Successive replacements in an antibody against TusB

The target was the sulfurtransferase complex subunit TusB from Chlorobium: MLHTINTSPFESPAMEECIRFVQPGDPVLFIENGVYAVQNGNRFTDAIAALQKTSPVFALQPDLDARGISSVAPGVEGIGYDGFVDLVEAHQVNSWL

The starting antibody Fv, with heavy and light chains each numbered sequentially: VH: QVQLVQSGAEVKKPGSSVKVSCKASGGTLGNNPVSWVRQAPGQGLEWMGWIIPTNGVANYAQKFQGRVIITADESSNTAYMELNSLKSEDTAVYYCAKYVNSYYYDGGEYYHPSYYIWGQGTMVTVSS VL: DIVLTQTPLSLPVSLGDQASISCRSSQSLSSSIGLNALHWYLQKPGQSPKLLIYKISNRFSGVPDRFSGSGSGTDFTLKISRVEAEDLGVYFCSQVDLMYIFTFGAGTKLELK

In silico complex, binder last:
């Protein structure tokens, strides 16, 4: 299961709800305004670290770039649109809006 | 570029412990995982575990769970692997390997070089 | 768990021969993400593994152009167009999964006949 998170954790419970249901090994991908969750040094950095114990964490690099986010939380991997397609093709997708 | 320099060879007795260091130079250990891999004489490579140095998140291979402790010290730019309750089967070369990734746009294309760089290895010999 | 199967395990050659080494993955690997991608290493006796090819087909800095990698999905190949004495050693494929867990092929020993 690939979990995509589209909305900012400052404005929506999407990330918090996703974390409750994610299974070990499920990749989590932040896109659109969701990428604000992975900006390094915010109040969600510890939640991202806890998630990374059992899940790979990605952020869409074009969405980070568009929002001027140059520093992401430790272990978060930026991916391009081709990496997004690879993840979507390899997994069933669950979207958190 | 970043280089990984490991501590020197060690000779240990069964039942003791070893702690191998892995120091980054020419850069930092950074936010990406540092992994430990070993190779017994004449054998293949075996993954032991990893750590993200800046947040301390670590994961261990099941075979080594309970015997291995992987840590990192940002102030000294060094990762450590400690293996306890040594047996003769633990005789091996121990490597650290650091994940390197970047994402950049150049000449109309996106580039995502990602690979591991390796330390020189540390021989640990366990004999009575 | 991903398994990488290399063939052959031993490859005797003469200098100047073309060499071809196969790696098969139990699961499809990525060509676009840094993780879950296939890499090739050369290990000479008494040395650490040296990266040759990353992400299937990208030569690492300083690797001669006689080395090439190809493949997709589950089937991957390393080719050496003309074997030189410095190319002898053990070649292995490797991938690192999305949870940063390494998998290694058993290796292919490239050796003189």
């Amino acid at each position: 299961m690939l979990h995509t998170i589209n909305t900012s954790p400052f404005e929506s419970p999407a990330m918090e709800e996703c974390i409750r249901f994610v299974q070990p090994g499920d990749p989590v991908l932040f896109i659109e305004n969701g990428v604000y969750a992975v900006q390094n040094g915010n109040r969600f950095t510890d939640a991202i670290a806890a998630l990374q114990k059992t899940s790979p964490v990605f952020a869409l690099q074009p969405d980070l770039d568009a929002r001027g986010i140059s520093s992401v939380a430790p272990g978060v991997e930026g991916i391009g649109y081709d990496g997004f397609v690879d993840l979507v093709e390899a997994h069933q997708v669950n979207s958190w809006l | 570029q970043v280089q990984l320099v490991q501590s020197g060879a060690e000779v240990k007795k069964p039942g003791s412990s070893v702690k191998v260091s892995c120091k980054a130079s020419g850069g930092t250990l950074g936010n990406n995982p540092v992994s430990w891999v070993r190779q017994a004489p004449g054998q293949g490579l075996e993954w032991m575990g990893w750590i993200i140095p800046t947040n301390g998140v670590a994961n261990y291979a099941q075979k080594f769970q309970g015997r291995v402790i992987i840590t990192a010290d940002e102030s000294s730019n060094t990762a450590y692997m400690e293996l306890n309750s040594l047996k003769s089967e633990d005789t091996a070369v121990y490597y650290c390997a650091k994940y390197v990734n970047s994402y950049y746009y150049d000449g109309g294309e996106y580039y995502h070089p990602s690979y591991y760089i390796w330390g020189q290895g540390t021989m640990v010999t366990v004999s009575s | 768990d991903i398994v990488l199967t290399q063939t052959p395990l031993s490859l005797p050659v003469s200098l100047g021969d073309q060499a071809s080494i196969s790696c098969r993955s139990s699961q499809s690997l990525s060509s676009s993400i840094g993780l879950n991608a296939l890499h090739w290493y050369l290990q000479k006796p008494g040395q650490s593994p040296k990266l040759l090819i990353y992400k299937i087909s990208n030569r690492f800095s300083g690797v001669p152009d006689r080395f090439s990698g190809s493949g997709s999905g589950t089937d991957f190949t390393l080719k050496i167009s003309r074997v030189e004495a410095e190319d002898l050693g053990v070649y292995f494929c490797s991938q690192v999964d999305l949870m940063y867990i390494f998998t290694f092929g058993a290796g292919t020993k490239l050796e003189l006949k």

All structures and binding effects here were computed rather than measured, and may be mistaken.

The first design was the light G34V variant, and its predicted binding was on par with that of the parent, at this point the starting antibody. Light Gly34 in CDR-L1 only grazed target Glu77, and valine made no lasting contact. The extra nonpolar bulk apparently found nothing to rest against, and the parent was kept.

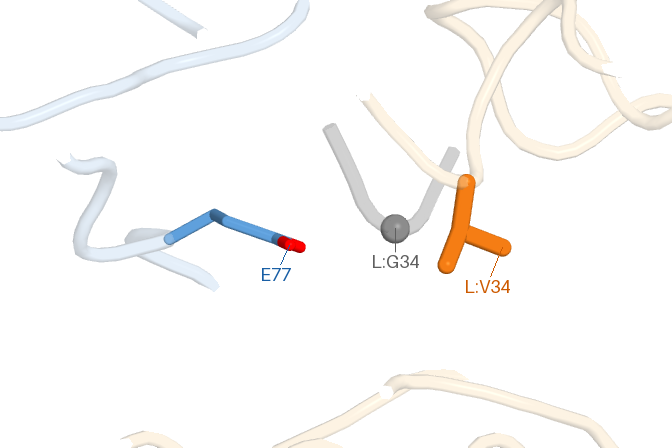
Light G34V near target Glu77, with the old side chain gray, the new one orange and target residues blue. Here and below, any dashes link polar atoms that lie close in one sampled model; only those that persist from model to model count as bonds in the text.

With heavy N31F/light S31D, the antibody was predicted to bind less strongly than the parent. Heavy Asn31 in CDR-H1 lay against target Pro74 and formed a backbone-to-backbone hydrogen bond with Gly75, and phenylalanine preserved both. Light Ser31 in CDR-L1 had been at the fringe of target Asp86, where aspartate now brought negative charges together. Repulsion is a plausible cause, but neither replacement was tested alone. Both were dropped.

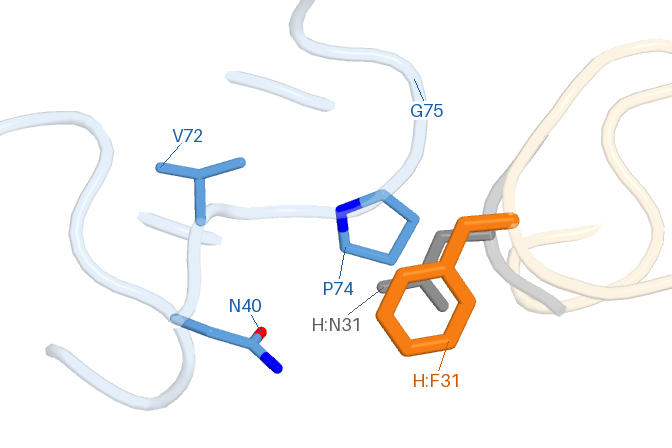
Heavy N31F with target Asn40, Val72, Pro74 and Gly75.

Heavy I52A gave what was likely a far poorer binder than the parent. Heavy Ile52 in CDR-H2 rested on Pro74, in a target loop. With alanine, the complex could not be modelled reliably, so its contacts are unknown. A proline ring offers a nonpolar surface, and a lone methyl group was probably too short to cover it. Isoleucine stayed.

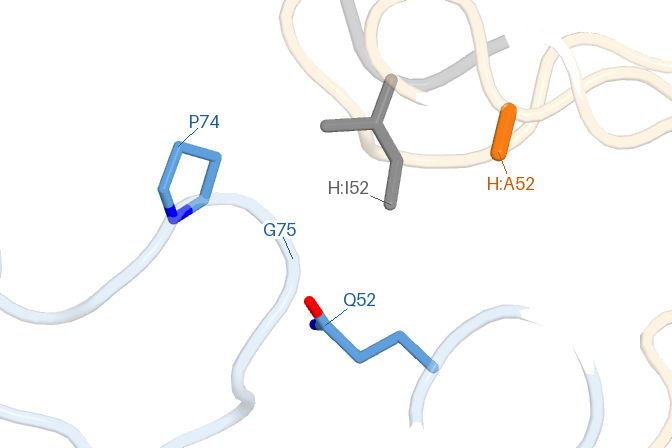
Heavy I52A with target Gln52, Pro74 and Gly75.

For the heavy Y99W variant, computed binding was stronger than the parent's. Heavy Tyr99 in CDR-H3 both leaned on and hydrogen-bonded to Glu77, in a target strand. Tryptophan, whose ring NH suits a carboxylate, kept only the hydrogen bond. Heavy Asn101 now met Glu77, and light Ile33 shifted from target Asp86 and Leu87 to Ile79. The benefit may therefore have come from how the surrounding loops settled. This design became the parent.

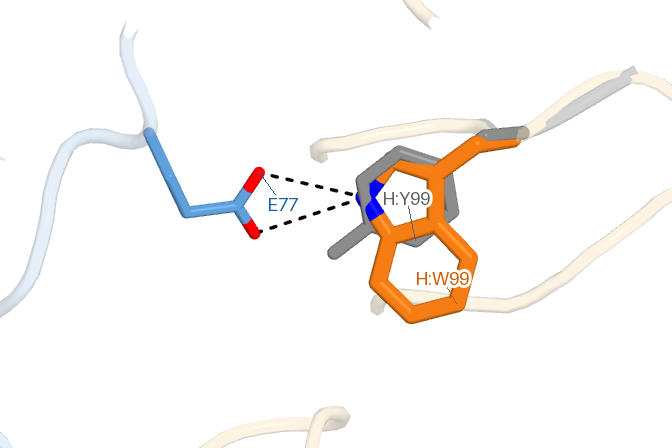
Heavy Y99W with target Glu77.

Adding heavy N101Y was expected to make the antibody bind more strongly than its new parent. Heavy Asn101 in CDR-H3 had simply rested against target Glu77. Tyrosine extended across Glu77 and Gly78 and hydrogen-bonded to Gln61 and the Gly78 backbone. Glycine leaves a strand's backbone accessible, which probably suited a flat ring with a polar tip. The gain came even though heavy Glu109 approached the similarly charged target Asp82. The replacement was carried forward.

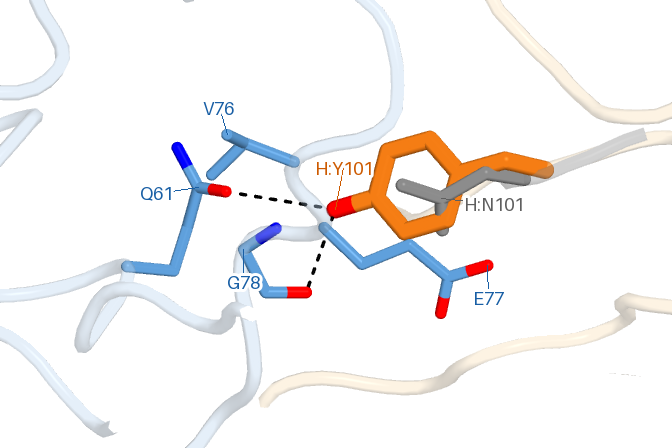
Heavy N101Y with target Gln61, Val76, Glu77 and Gly78.

Heavy N31D made for a much poorer predicted binder than the parent. Heavy Asn31 had lain along target Pro74 and Gly75, but the aspartate variant yielded no trustworthy arrangement of the complex. The side chains are nearly the same size, and uncharged phenylalanine had preserved these contacts. Negative charge beside this loop may thus have been the problem, since a carboxylate is costly to withdraw from water. The parent was retained.

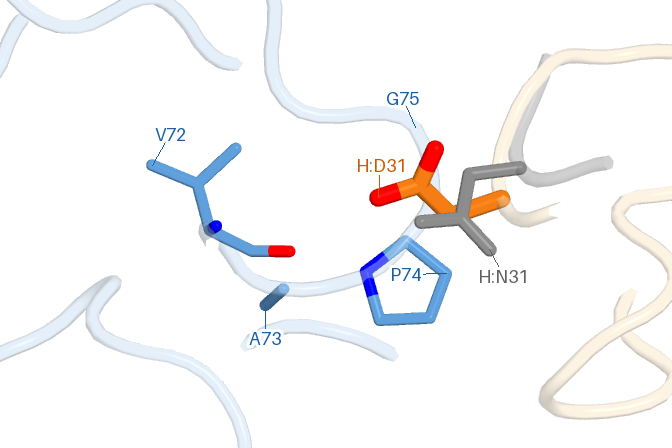
Heavy N31D with target Val72, Ala73, Pro74 and Gly75.

The light L98T variant was assessed next, and its modelled binding was far weaker than the parent's. Light Leu98 in CDR-L3 spanned a nonpolar patch of target Pro27, Pro56, Phe58 and Leu87. Threonine reached only Pro56 and Phe58, and elsewhere heavy Tyr101 lost its hydrogen bond to target Gln61. The shorter, more polar side chain presumably left the patch poorly covered, and it was not adopted.

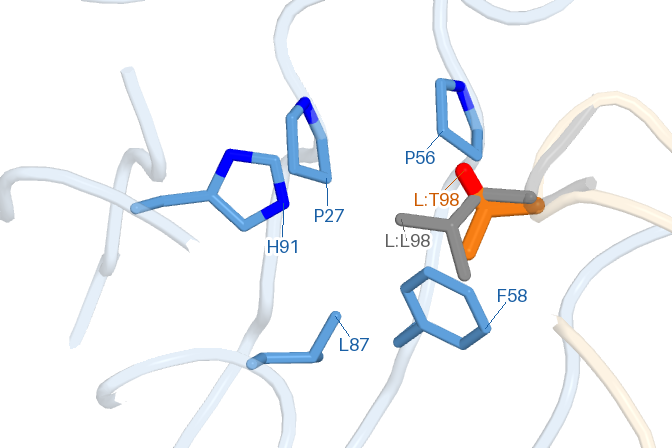
Light L98T with target Pro27, Pro56, Phe58, Leu87 and His91.

Given heavy P33R/light F102M, the antibody was predicted to bind more strongly than the parent. Heavy Pro33 in CDR-H1 had no persistent target contact, whereas arginine hydrogen-bonded to the Gly75 backbone. Its long side chain is well suited to donating to an exposed carbonyl. Light position 102 in CDR-L3 stayed clear of the target with either residue. Heavy Tyr101 also exchanged its bond to target Gln61 for one to the Val76 backbone. Arginine is the more visible explanation, but the effects were not separated. Both replacements entered the parent.

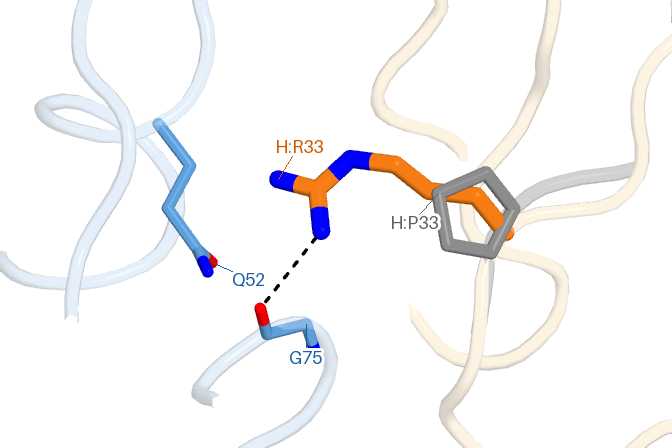
Heavy P33R with target Gln52 and Gly75.

Light S31G was likely on par with the parent as a binder. Serine and glycine alike only brushed target Asp86, although light Ile33 slipped off target Ile79. The serine hydroxyl seems to have contributed little, and the parent was unchanged.

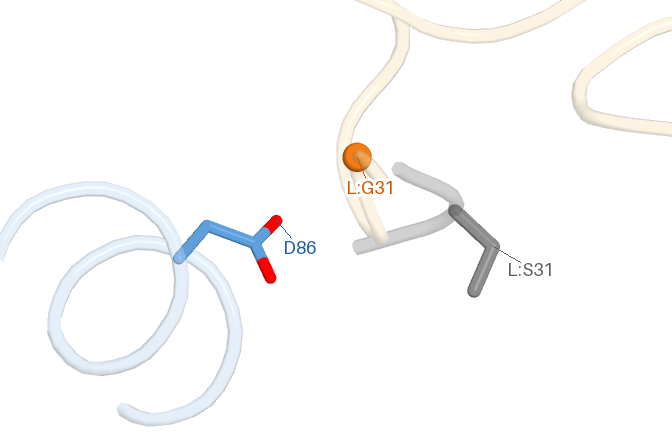
Light S31G near target Asp86.

The heavy I52D variant had far weaker computed binding than the parent. Heavy Ile52 by now fitted against target Gln52, Pro74 and Gly75, and aspartate held none of them. Heavy Asn31 and heavy Asn55 also lost Pro74, and the backbone bond from heavy Asn31 to Gly75 disappeared. As with alanine, removing the nonpolar bulk apparently undermined the whole hold on this loop. The design was set aside.

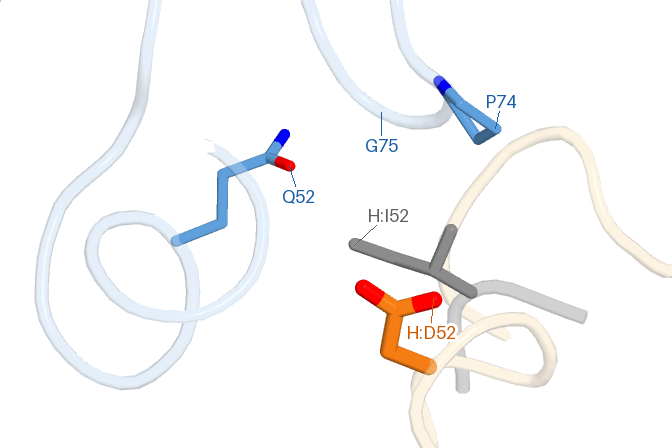
Heavy I52D with target Gln52, Pro74 and Gly75.

With heavy I52F/heavy Y103F, the antibody was expected to bind far less strongly than the parent. Heavy Phe52 touched the same target residues as isoleucine, but heavy Asn31 and heavy Asn55 came away from Pro74, and heavy Arg33 switched from the Gly75 backbone to that of target Gln52. In CDR-H3, heavy Phe103 kept the tyrosine's contact with target Gln61 but not Gly80. The larger ring at heavy position 52 may have displaced its neighbours, though this pair could not establish that. Neither replacement was kept.

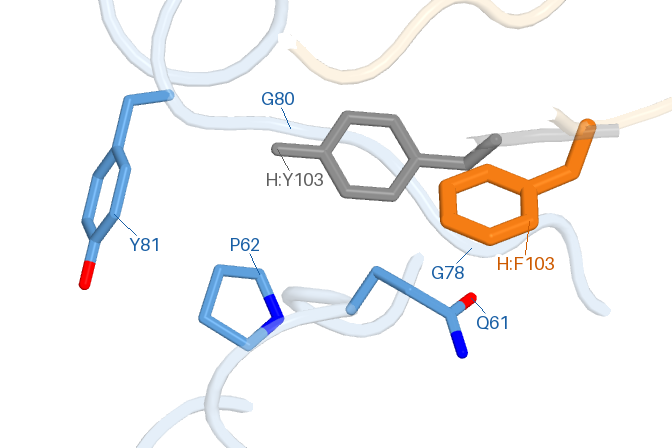
Heavy Y103F with target Gln61, Pro62, Gly78, Gly80 and Tyr81.

Heavy I52F/light L35I likewise gave a far poorer predicted binder than the parent. Light Leu35 in CDR-L1 lay against target Phe58, and isoleucine added Pro56. Around heavy Phe52, the original contacts survived, but the same neighbouring contacts with target Pro74 and Gly75 vanished. That recurrence points to phenylalanine, although it was never tested alone. Shape probably mattered here as well as nonpolar character. The parent stood.

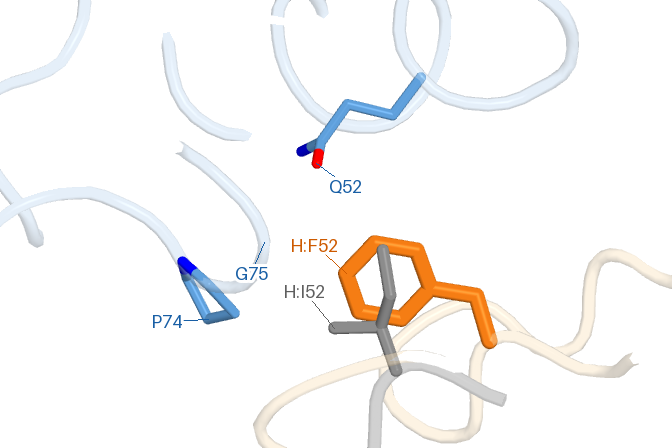
Heavy I52F with target Gln52, Pro74 and Gly75.

For the heavy S114Q/light S30N variant, predicted binding was about equal to the parent's. Heavy Ser114 in CDR-H3 and light Ser30 in CDR-L1 had scarcely reached target Glu77 and Asp86, respectively. The longer glutamine hydrogen-bonded to Glu77 and asparagine settled against Asp86, while light Ser32 lost its bond to the target Asp82 backbone. New polar contacts must compete with water, which may explain the lack of net gain. The pair was not carried forward.

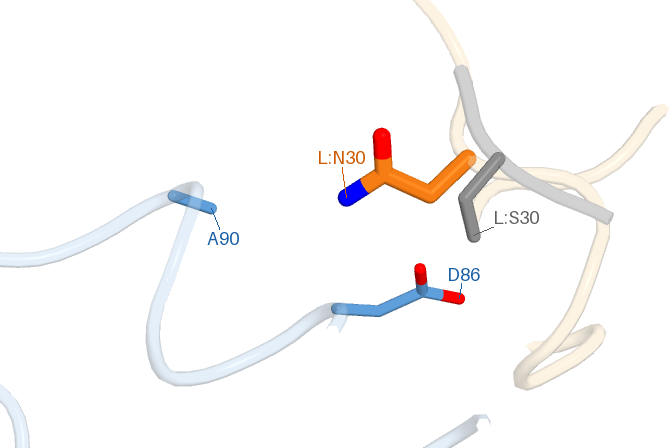
Light S30N with target Asp86 and Ala90.

With light S31Y, the antibody was modelled to bind about as strongly as the parent. Tyrosine, like serine, had only glancing contact with target Asp86. Since glycine was also tolerated, size seemed unimportant here, which fits the suspicion that charge was the difficulty with aspartate. Serine remained.

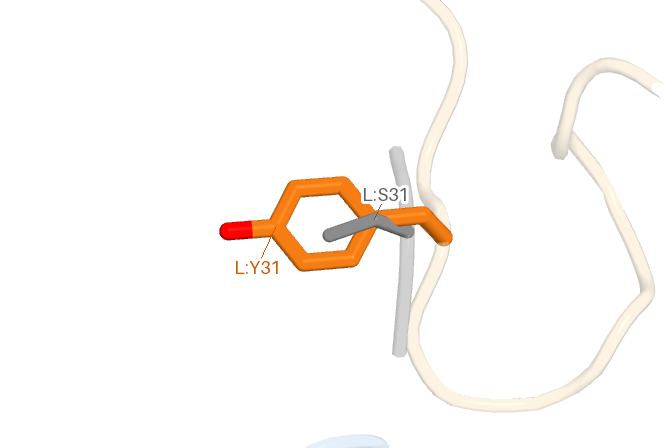
Light S31Y, with no target residue close enough to be drawn.

Heavy Y103A left a binder likely level with the parent. Heavy Tyr103 had covered target Gln61 and Gly80, and alanine retained only Gln61. Meanwhile, heavy Tyr110 gained contact with target Gln61 and Pro62 and a hydrogen bond to Asp65, perhaps compensating. The ring's apparent dispensability also makes heavy Y103F a less likely cause of the earlier loss. The parent was kept.

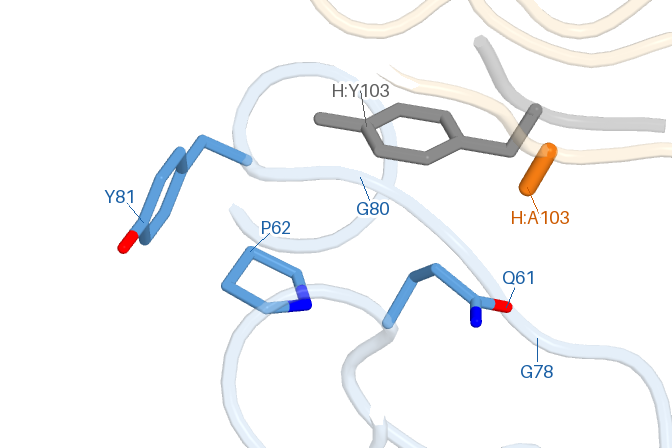
Heavy Y103A with target Gln61, Pro62, Gly78, Gly80 and Tyr81.

The heavy T54M variant had computed binding comparable to the parent's. Threonine and methionine at this CDR-H2 position both lay against target Pro74. Heavy Asn32 gained contact with target Gly75, and heavy Asn55 a hydrogen bond to target Gln52, without evident benefit. This side of the proline seemed more accommodating than the side facing heavy Ile52. Threonine was retained.

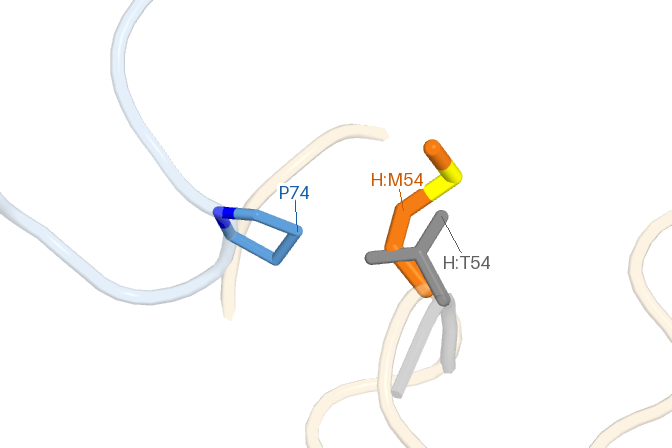
Heavy T54M with target Pro74.

With heavy R33S/light M99Y, the antibody was predicted to bind far less strongly than the parent. Heavy Ser33 lost the arginine's hydrogen bond to target Gly75. In CDR-L3, light Tyr99 kept the methionine's contacts with target Thr54, Ser55 and Pro56 and added hydrogen bonds to the backbone of Gln52, Lys53 and Thr54. Heavy Ile52, however, lost target Gln52. Either losing arginine or accommodating tyrosine could have been responsible, and additional hydrogen bonds did not ensure a better prediction. The pair was discarded.

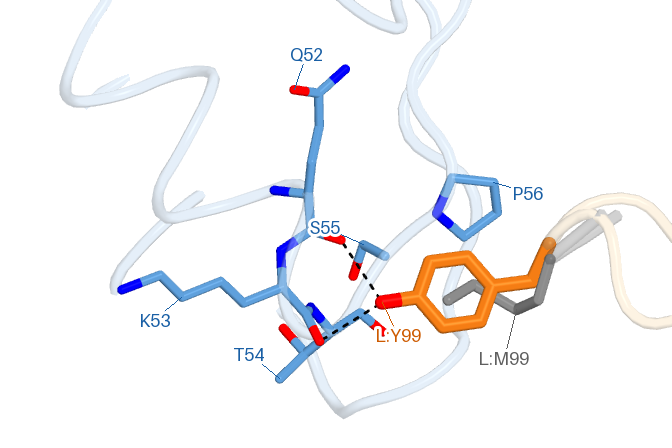
Light M99Y with target Gln52, Lys53, Thr54, Ser55 and Pro56.

The best design overall carried heavy P33R/Y99W/N101Y and light F102M. It was predicted to bind far better than the starting antibody, with a confidently modelled interface.

Its sequence was: VH: QVQLVQSGAEVKKPGSSVKVSCKASGGTLGNNRVSWVRQAPGQGLEWMGWIIPTNGVANYAQKFQGRVIITADESSNTAYMELNSLKSEDTAVYYCAKWVYSYYYDGGEYYHPSYYIWGQGTMVTVSS VL: DIVLTQTPLSLPVSLGDQASISCRSSQSLSSSIGLNALHWYLQKPGQSPKLLIYKISNRFSGVPDRFSGSGSGTDFTLKISRVEAEDLGVYFCSQVDLMYIMTFGAGTKLELK

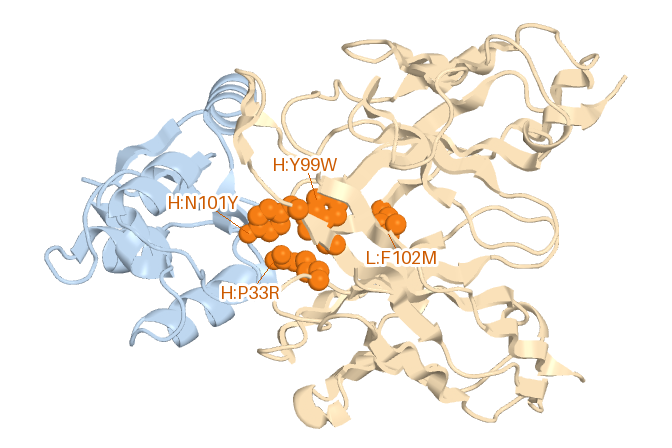
The whole final complex, with the target pale blue, the binder pale orange and side chains that differ from the start as orange spheres.

The predictions favored a close fit around the target's Pro74–Gly75 loop, with a medium-sized, branched nonpolar residue at heavy 52, uncharged asparagine at heavy 31 and probably arginine at heavy 33. Along the Glu77–Gly78 strand, they favored aromatic side chains that donate hydrogen bonds, namely tryptophan at heavy 99 and tyrosine at heavy 101. The nonpolar patch around target Phe58 and Leu87 was better served by leucine than threonine at light 98.

They disfavored shrinking or charging heavy 52, and probably enlarging it, as well as negative charge at heavy 31 and possibly at light 31 beside target Asp86. The tested changes at heavy 54 and light 34, alanine at heavy 103 and uncharged replacements at light 31 made little predicted difference. Added contacts counted for little when the fit around the target's proline loop was disturbed.